Interviewer: The target is a BrnT family toxin from Alphaproteobacteria: MDDRWTWDPIKAERNLAKHRVSFELAALVFQDPMQLTFDDPERSEMRFRTLGSVGGAVLVVAHTCPTETEPGRIISARRATPRERRMYHEKP

The starting binder is a nanobody, numbered sequentially along its chain: QVQLVETGGGLVQAGGSLRLSCAASGSTVSTYAMGWFRQAPGKEREFVATINRNGGRTYYADSVKGRFTISRDNGKNMVYLQMHSLKPEDTAIYYCAASGFYGVISARLYRYWGQGTQVTVSS

The predicted pose of the binder on its target:
Amino acid sequence: MDDRWTWDPIKAERNLAKHRVSFELAALVFQDPMQLTFDDPERSEMRFRTLGSVGGAVLVVAHTCPTETEPGRIISARRATPRERRMYHEKP
Amino acid sequence: QVQLVETGGGLVQAGGSLRLSCAASGSTVSTYAMGWFRQAPGKEREFVATINRNGGRTYYADSVKGRFTISRDNGKNMVYLQMHSLKPEDTAIYYCAASGFYGVISARLYRYWGQGTQVTVSS
Repeated sequence: MDDRWTWDPIKAERNLAKHRVSFELAALVFQDPMQLTFDDPERSEMRFRTLGSVGGAVLVVAHTCPTETEPGRIISARRATPRERRMYHEKP
Repeated sequence: QVQLVETGGGLVQAGGSLRLSCAASGSTVSTYAMGWFRQAPGKEREFVATINRNGGRTYYADSVKGRFTISRDNGKNMVYLQMHSLKPEDTAIYYCAASGFYGVISARLYRYWGQGTQVTVSS
């Protein structure tokens, strides 16, 4: 499931310019076994956010849900805020 | 591919404890993120706790932090929810669920669900 990601190249270029995170790097979040996926609170569509670590940085990737027959789409990616980094590192 | 059966629900007084068990068959729980969700009458199903695929990370809803503990026993193919300091607002049907994602809070990403076990906390 983690190797089934696609994206719009124009959105990828815009995201790199705005956030300094490539979608190639963002896709590596889905190989992080400590990733955490939740509903995107600011979207009404079937969209999700995944927190994960790549190269020591915690990223937040907005995406759709991959299915057995269709890849997921990466929509945006950025570095996590301090609150999101705490959520990623939280232990009970 | 995996069947989940919850047990251990019941009636308990406020401040009491219960341990819910989720027995898996048909596949091993070690290949899934496992979660507990609950649903009170007339409310949406809400996230309670999740334990990721490898068991190295747990996550809890704020309403249960410090009171509930999720764990798994891969050798017995079991997932547990230990509940302490129960409150009347914890009254709900509790569901065990499994997801192919590594760690998941969203109910919509859990594909396999048990039938649920009732927990009733009297005041």

Designer: All structures and binding outcomes here are computed, not measured in a laboratory.

Interviewer: Is it true that G103R, in the binder's CDR3, would leave binding unaffected?

Designer: No, predicted binding rises, and this design becomes the reference. Glycine offers only a backbone hydrogen bond to target T37. Arginine keeps it, adds another to Q35, packs on L36 and reaches the backbone of M34 and Y88, taking over the Y88 bond from binder R57. Its long side chain, rich in hydrogen-bond donors, seems well suited to those backbone oxygens.

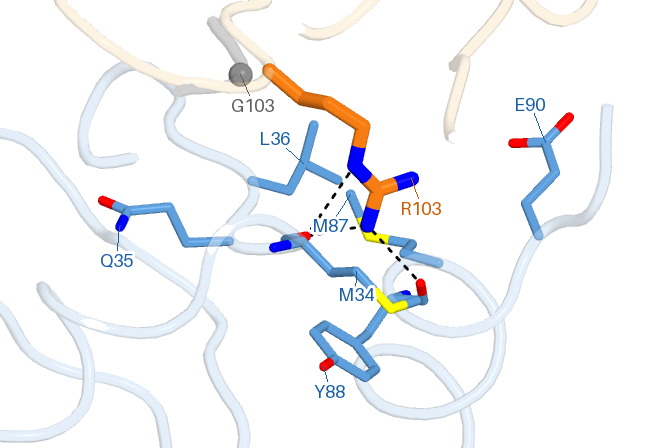
G103R near target M34, Q35, L36 and Y88, with the old side chain gray, the new one orange and target residues blue. In every panel, a dashed line is a polar contact in that particular model; the text counts only contacts that most of the models share.

Interviewer: Is Y59L with I105V likely to strengthen binding?

Designer: No, predicted binding is far weaker, with no reliable placement on the target. In the reference, Y59 in CDR2 lies against target L36, M87 and E90, while I105 in CDR3 covers L36 and F38. Shrinking both may remove too much packing, but I can't separate their effects.

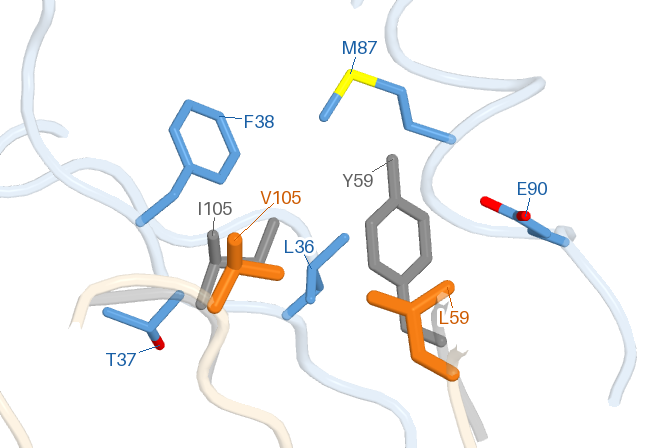
Y59L and I105V near target L36, T37, F38, M87 and E90.

Interviewer: Judge G56D with I105S: does binding drop?

Designer: No, it climbs in the prediction, and both changes enter the reference. In CDR2, G56 has no consistent contact, whereas aspartate rests against target M34. Serine at 105 gives up packing on L36 and F38 but keeps the backbone bond to T37. Isoleucine's bulk appears dispensable, though either change could supply the gain.

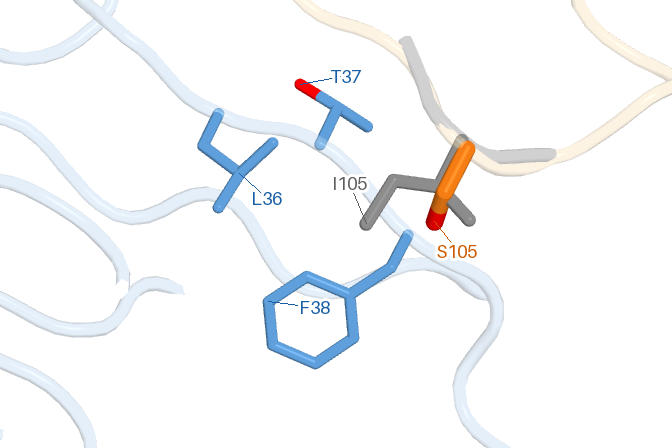
I105S near target L36, T37 and F38.

Interviewer: Any binding benefit from Y102F with V104T, both in CDR3?

Designer: None, the pair is a large predicted liability. Y102 lies on target P33 and Q35, but phenylalanine moves to F30, T37 and H63. Threonine at 104 hydrogen-bonds to the T37 backbone, which valine only grazes. Meanwhile, binder F101 loses T37 and R103 alters its bonding to Q35, so the relocated ring may be disturbing the loop.

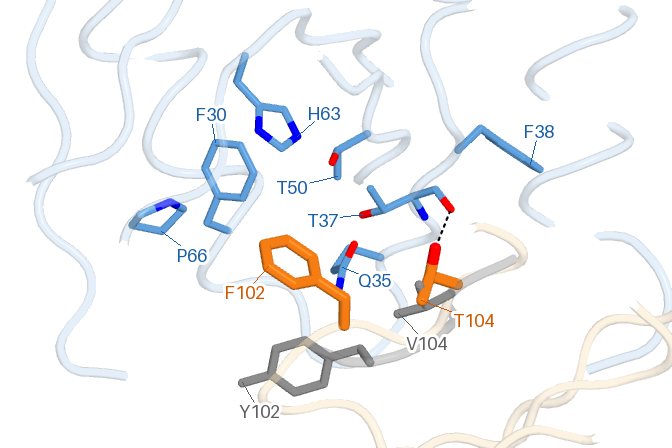
Y102F and V104T near target F30, Q35, T37 and H63.

Interviewer: Is V104T with S105T a favourable change?

Designer: Yes, the prediction is favourable, and this is the new reference. T104 again packs on target T37 and bonds to its backbone. T105 keeps serine's backbone bond to T37, and its added methyl group allows packing on F38. Since V104T appears in both designs, Y102F becomes the likelier cause of the previous drop.

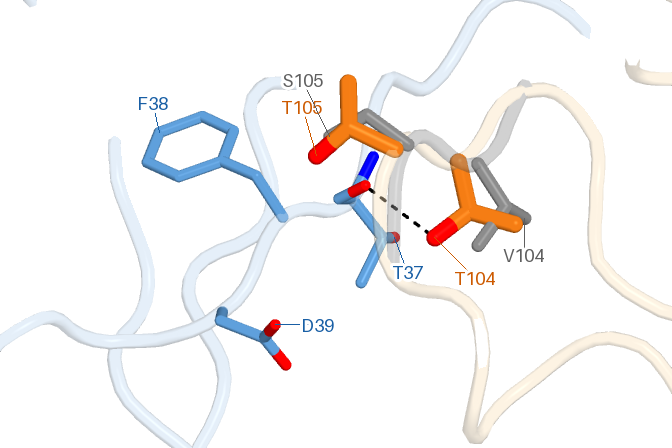
V104T and S105T near target T37, F38 and D39.

Interviewer: How should N52S with R108Q be ranked against the reference?

Designer: Below it in predicted binding. Position 52 in CDR2 makes only glancing contact with target M34 either way. In CDR3, glutamine at 108 still packs on F48, but turns arginine's salt bridge with D39 into a hydrogen bond. That might cost something, though the pair doesn't establish that the charge matters.

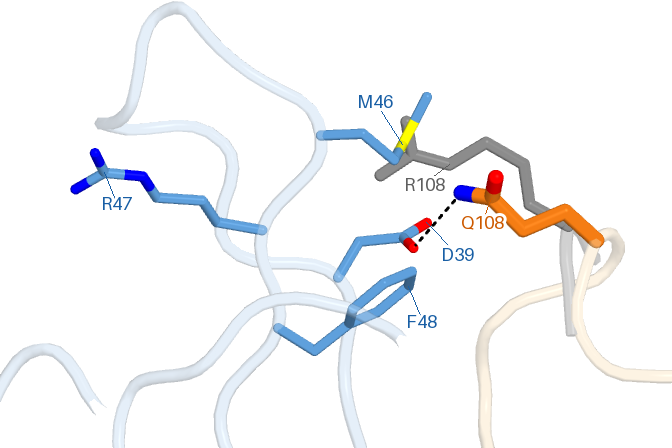
R108Q near target D39, M46 and F48.

Interviewer: Would R103Y with R108Y leave binding unaffected?

Designer: No, predicted binding falls sharply, and the complex has no dependable arrangement. The changes remove R103's side-chain bonds to the backbone of target M34 and Y88, along with R108's salt bridge to D39. A rigid tyrosine is unlikely to reproduce arginine's reach and bonding at 103, although either change could contribute.

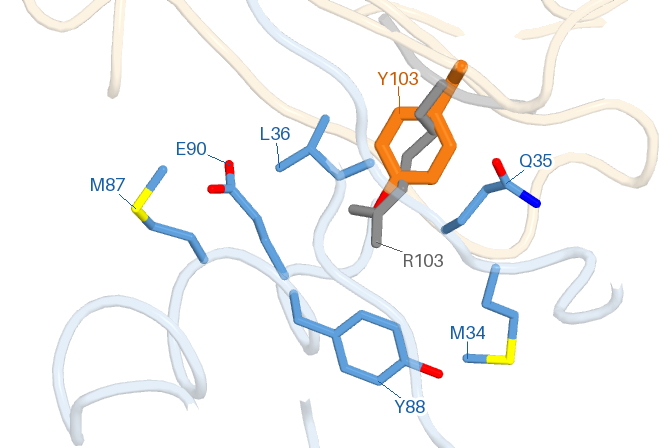
R103Y, laid onto the earlier design's pose, near target M34, Q35, L36 and Y88.

Interviewer: Is F101Y with S106I, both in CDR3, likely to strengthen binding?

Designer: No, it is expected to weaken it greatly. F101 packs on target T37 and C65, whereas tyrosine finds no lasting contact. Isoleucine at 106 touches T37, F38, D39 and F48 but cannot make serine's hydrogen bond to D39. Binder R108 also loses its salt bridge and L109 leaves F48, which suggests crowding.

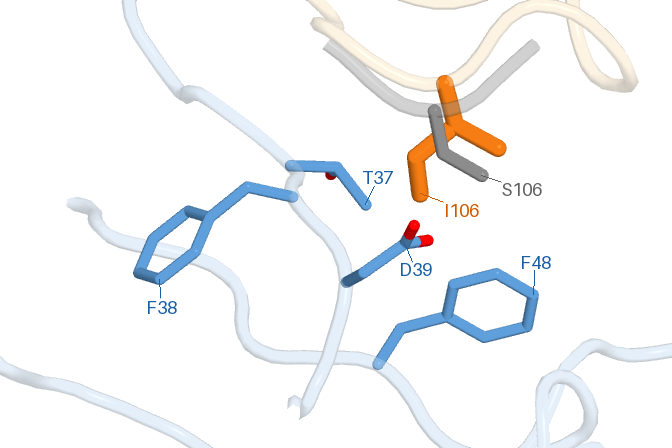
S106I near target T37, F38, D39 and F48.

Interviewer: Judge S106Y alone: does binding drop?

Designer: Yes, steeply, according to the prediction. Tyrosine packs on target D39, M46 and F48, but the hydrogen bond to D39 disappears. So do binder R108's salt bridge, F101's contact with C65 and R103's backbone bond to Q35. The site seems to need a hydroxyl close to the main chain, and a large ring apparently displaces its neighbours.

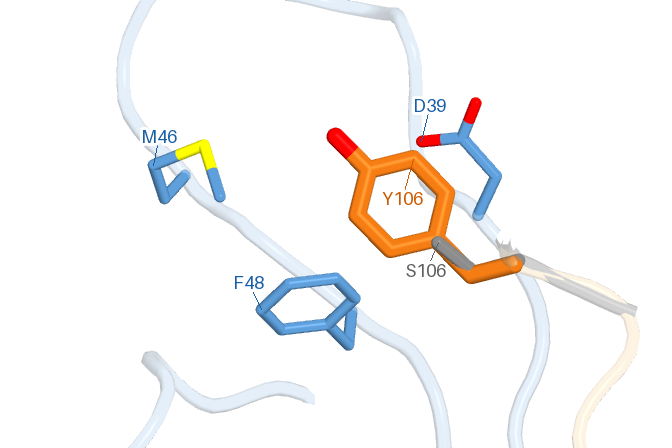
S106Y near target D39, M46 and F48.

Interviewer: Any benefit from G55R with T58V in CDR2?

Designer: No predicted benefit and no harm, so the reference stays. Position 55 just brushes target P92 with either residue. Valine at 58 loses threonine's hydrogen bond to the K91 backbone, but keeps the backbone bond to E90 and packs along E90, K91 and P92. The added packing may offset the lost bond.

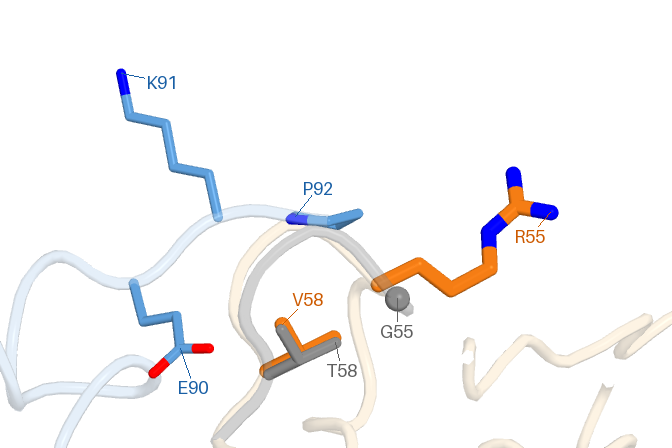
G55R and T58V near target E90, K91 and P92.

Interviewer: Is D56L with L109F favourable?

Designer: No, it is predicted to be unfavourable. Position 56 hardly meets target K91 and P92 before or after. In CDR3, phenylalanine at 109 covers the same T37, F48 and C65 as leucine, but binder F101 loses C65 and R108 loses its salt bridge. The ring may crowd them, and removing a negative charge near target K91 could also matter.

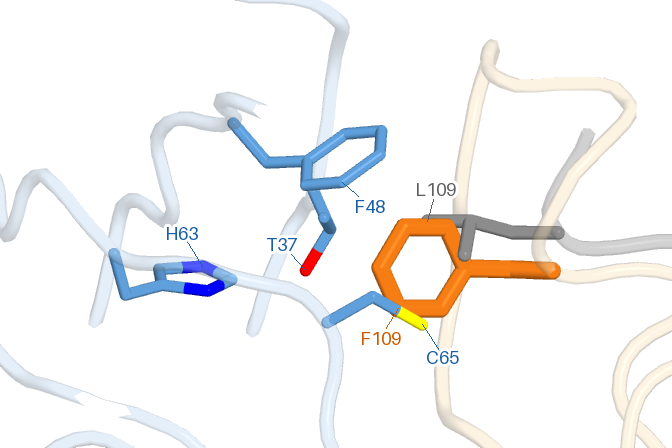
L109F near target T37, F48, H63 and C65.

Interviewer: Where does F101V with L109A rank?

Designer: Below the reference in the prediction. F101 and L109 both pack on target T37 and C65, and L109 also on F48. Neither replacement holds a contact, so they are probably too short to cover this largely nonpolar patch.

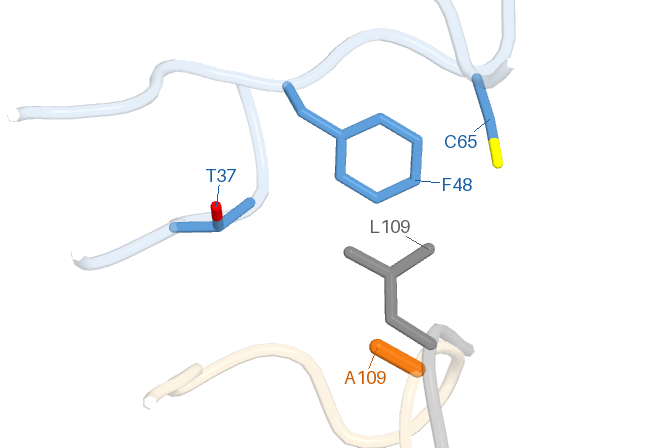
L109A near target T37, F48 and C65.

Interviewer: Is it true that T58S with S106L would make no difference?

Designer: No, modelled binding drops. Serine at 58 preserves threonine's contacts with target E90, K91 and P92. Leucine at 106 packs on F38, D39 and F48 but loses the hydrogen bond to D39, while binder L109 slips off F48 and F101 off C65. Given the result with S106Y, I suspect position 106.

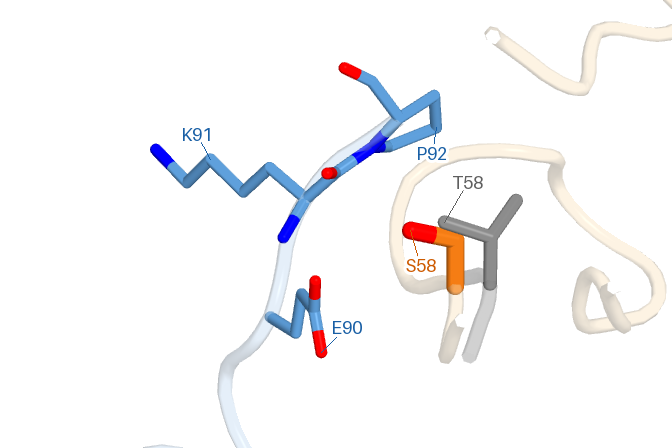
T58S near target E90, K91 and P92.

Interviewer: Is R57K with S106N likely to strengthen binding?

Designer: No, predicted binding is much weaker, and the binder has no convincing position. R57 in CDR2 packs on target M34 and K91, despite sharing K91's positive charge. Lysine keeps that charge but lacks arginine's flat tip. Asparagine at 106 is polar, yet may be too large to replace serine beside D39. Either could be responsible.

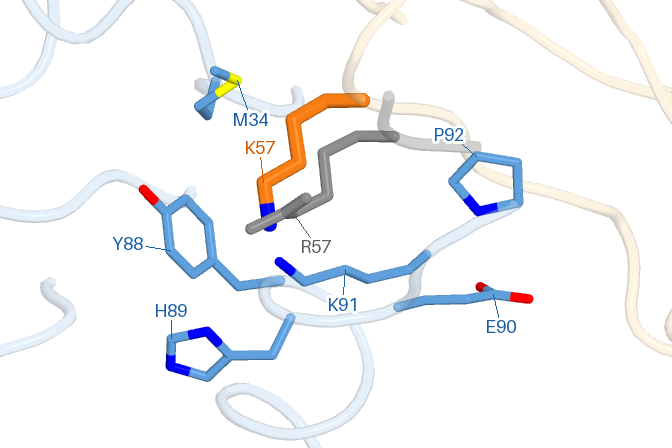
R57K near target M34, Y88, E90 and K91.

Interviewer: Judge T58F with L109F: does binding drop?

Designer: Yes, the prediction has it dropping. Phenylalanine at 58 keeps the backbone bond to target E90 but loses the hydrogen bond to K91, and binder R57 leaves M34. F109 retains leucine's partners, yet F101 again loses C65 and R108 its salt bridge. That repetition suggests the ring at 109 fits poorly, though it is never tested alone.

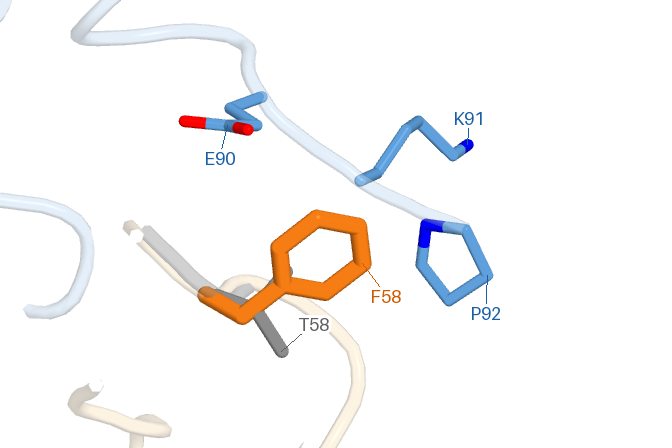
T58F near target E90, K91 and P92.

Interviewer: Any benefit from T105L?

Designer: None, it is a predicted liability. Leucine keeps the backbone bond to target T37 and the packing on F38, and even adds L36, so the contacts don't explain the loss. Perhaps compact, branched threonine better supports an extended backbone alongside the target's strand.

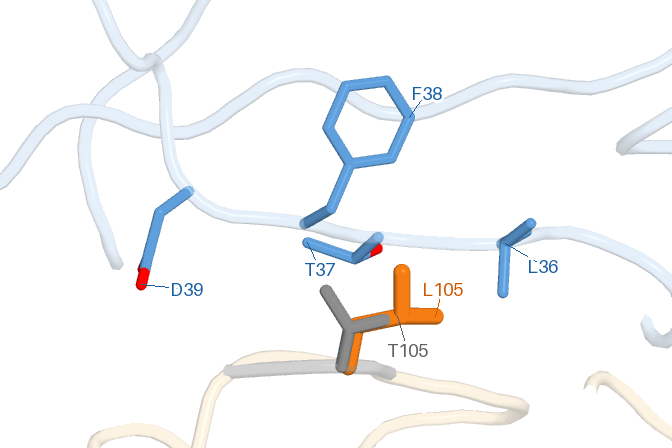
T105L near target L36, T37, F38 and D39.

Interviewer: Is Y102G with R108V favourable?

Designer: Yes, it is predicted to be, and both changes join the reference. Glycine gives up tyrosine's packing on target P33 and Q35. Valine trades the D39 salt bridge and F48 contact for packing on M46. Binder F101 shifts from C65 to H63 and P66, perhaps because glycine frees the loop. I can't divide the credit, but neither that ring nor that salt bridge appears essential.

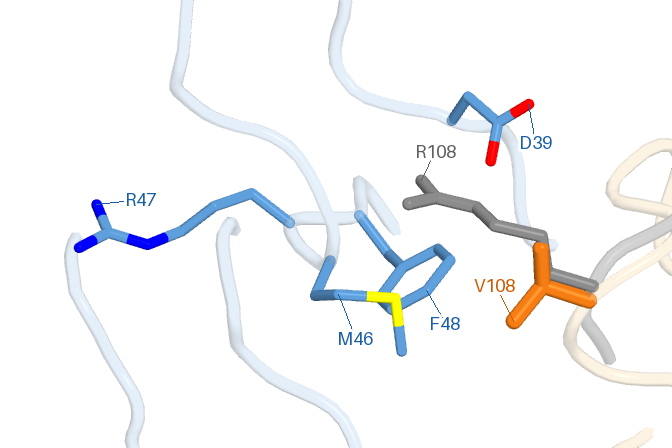
R108V near target D39, M46 and F48.

Interviewer: How does T104V rank against the reference?

Designer: Lower in predicted binding. Valine has nearly threonine's shape but no hydroxyl, so it loses the hydrogen bond to the backbone of target T37 and scarcely touches that residue. Binder F101 also loses H63, and S106 loses F48. This single change suggests that the hydroxyl helps seat the loop.

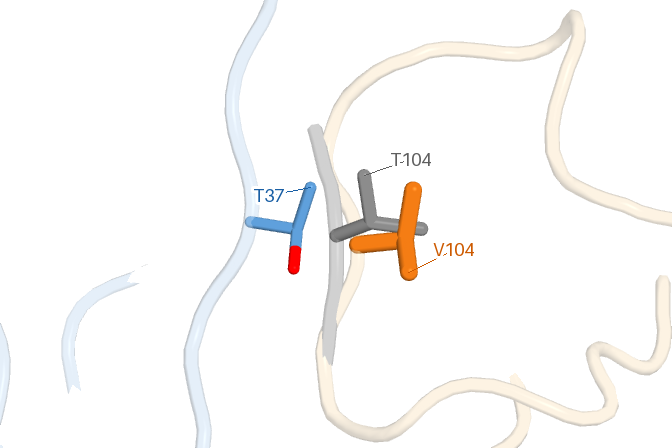
T104V near target T37.

Interviewer: Would R103G with T104V leave binding unaffected?

Designer: No, predicted binding falls a long way, with no trustworthy bound arrangement. Beyond the T104 hydroxyl, this removes the arginine side chain that reaches target M34, L36 and Y88. The fall exceeds that of T104V alone, which supports R103 as an anchor.

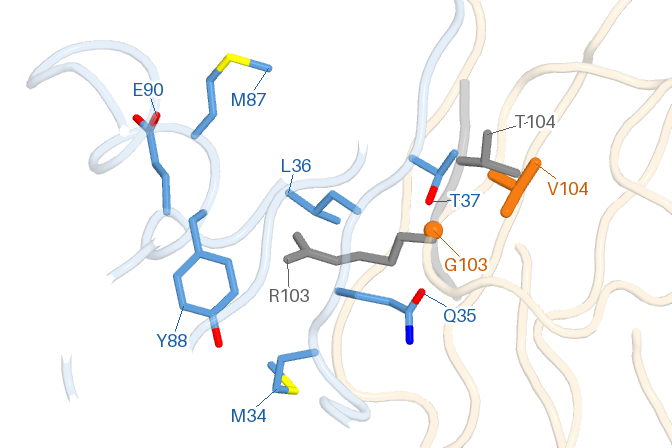
R103G and T104V near target M34, L36, T37 and Y88.

Interviewer: Which design is best overall?

Designer: The one carrying G56D, Y102G, G103R, V104T, I105T and R108V. Its predicted binding is far better than the start's, and its interface is modelled with confidence: QVQLVETGGGLVQAGGSLRLSCAASGSTVSTYAMGWFRQAPGKEREFVATINRNGDRTYYADSVKGRFTISRDNGKNMVYLQMHSLKPEDTAIYYCAASGFGRTTSAVLYRYWGQGTQVTVSS

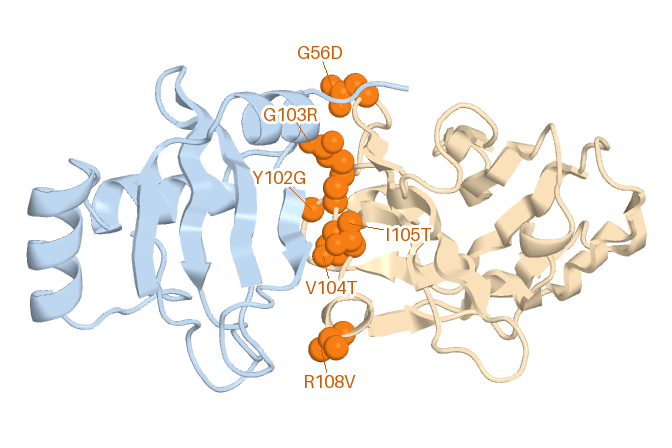
The final complex, with the target pale blue, the binder pale orange and side chains that differ from the start as orange spheres.

Interviewer: What does this target want from a binder?

Designer: The predictions favour a CDR3 that pairs with the target's backbone around Q35 and T37. They favour arginine at binder 103 to reach the backbone of target M34 and Y88, threonine at 104 to bond to T37, threonine at 105 against F38, and a small serine at 106 to bond to D39.

Around that core, they favour fitted nonpolar packing: binder F101 on target F30, H63 and P66, and L109 on T37, F48 and C65. Glycine at 102 and valine at 108 work as a pair, and binder R111 forms a salt bridge with target E68. In CDR2, N52 bonds to the backbone of target P33, R57 and Y59 pack around M34, L36 and M87, and T58 holds the tail from E90 to P92, where valine also seems acceptable.

The predictions argue most clearly against bulk at 106, leucine at 105, and losing the arginine at 103 or the hydroxyl at 104. Paired changes also warn against phenylalanine at 102 or 109, and against shortening 101 and 109 together. Extra contact seems to help only when the loop's hydrogen bonds and shape survive.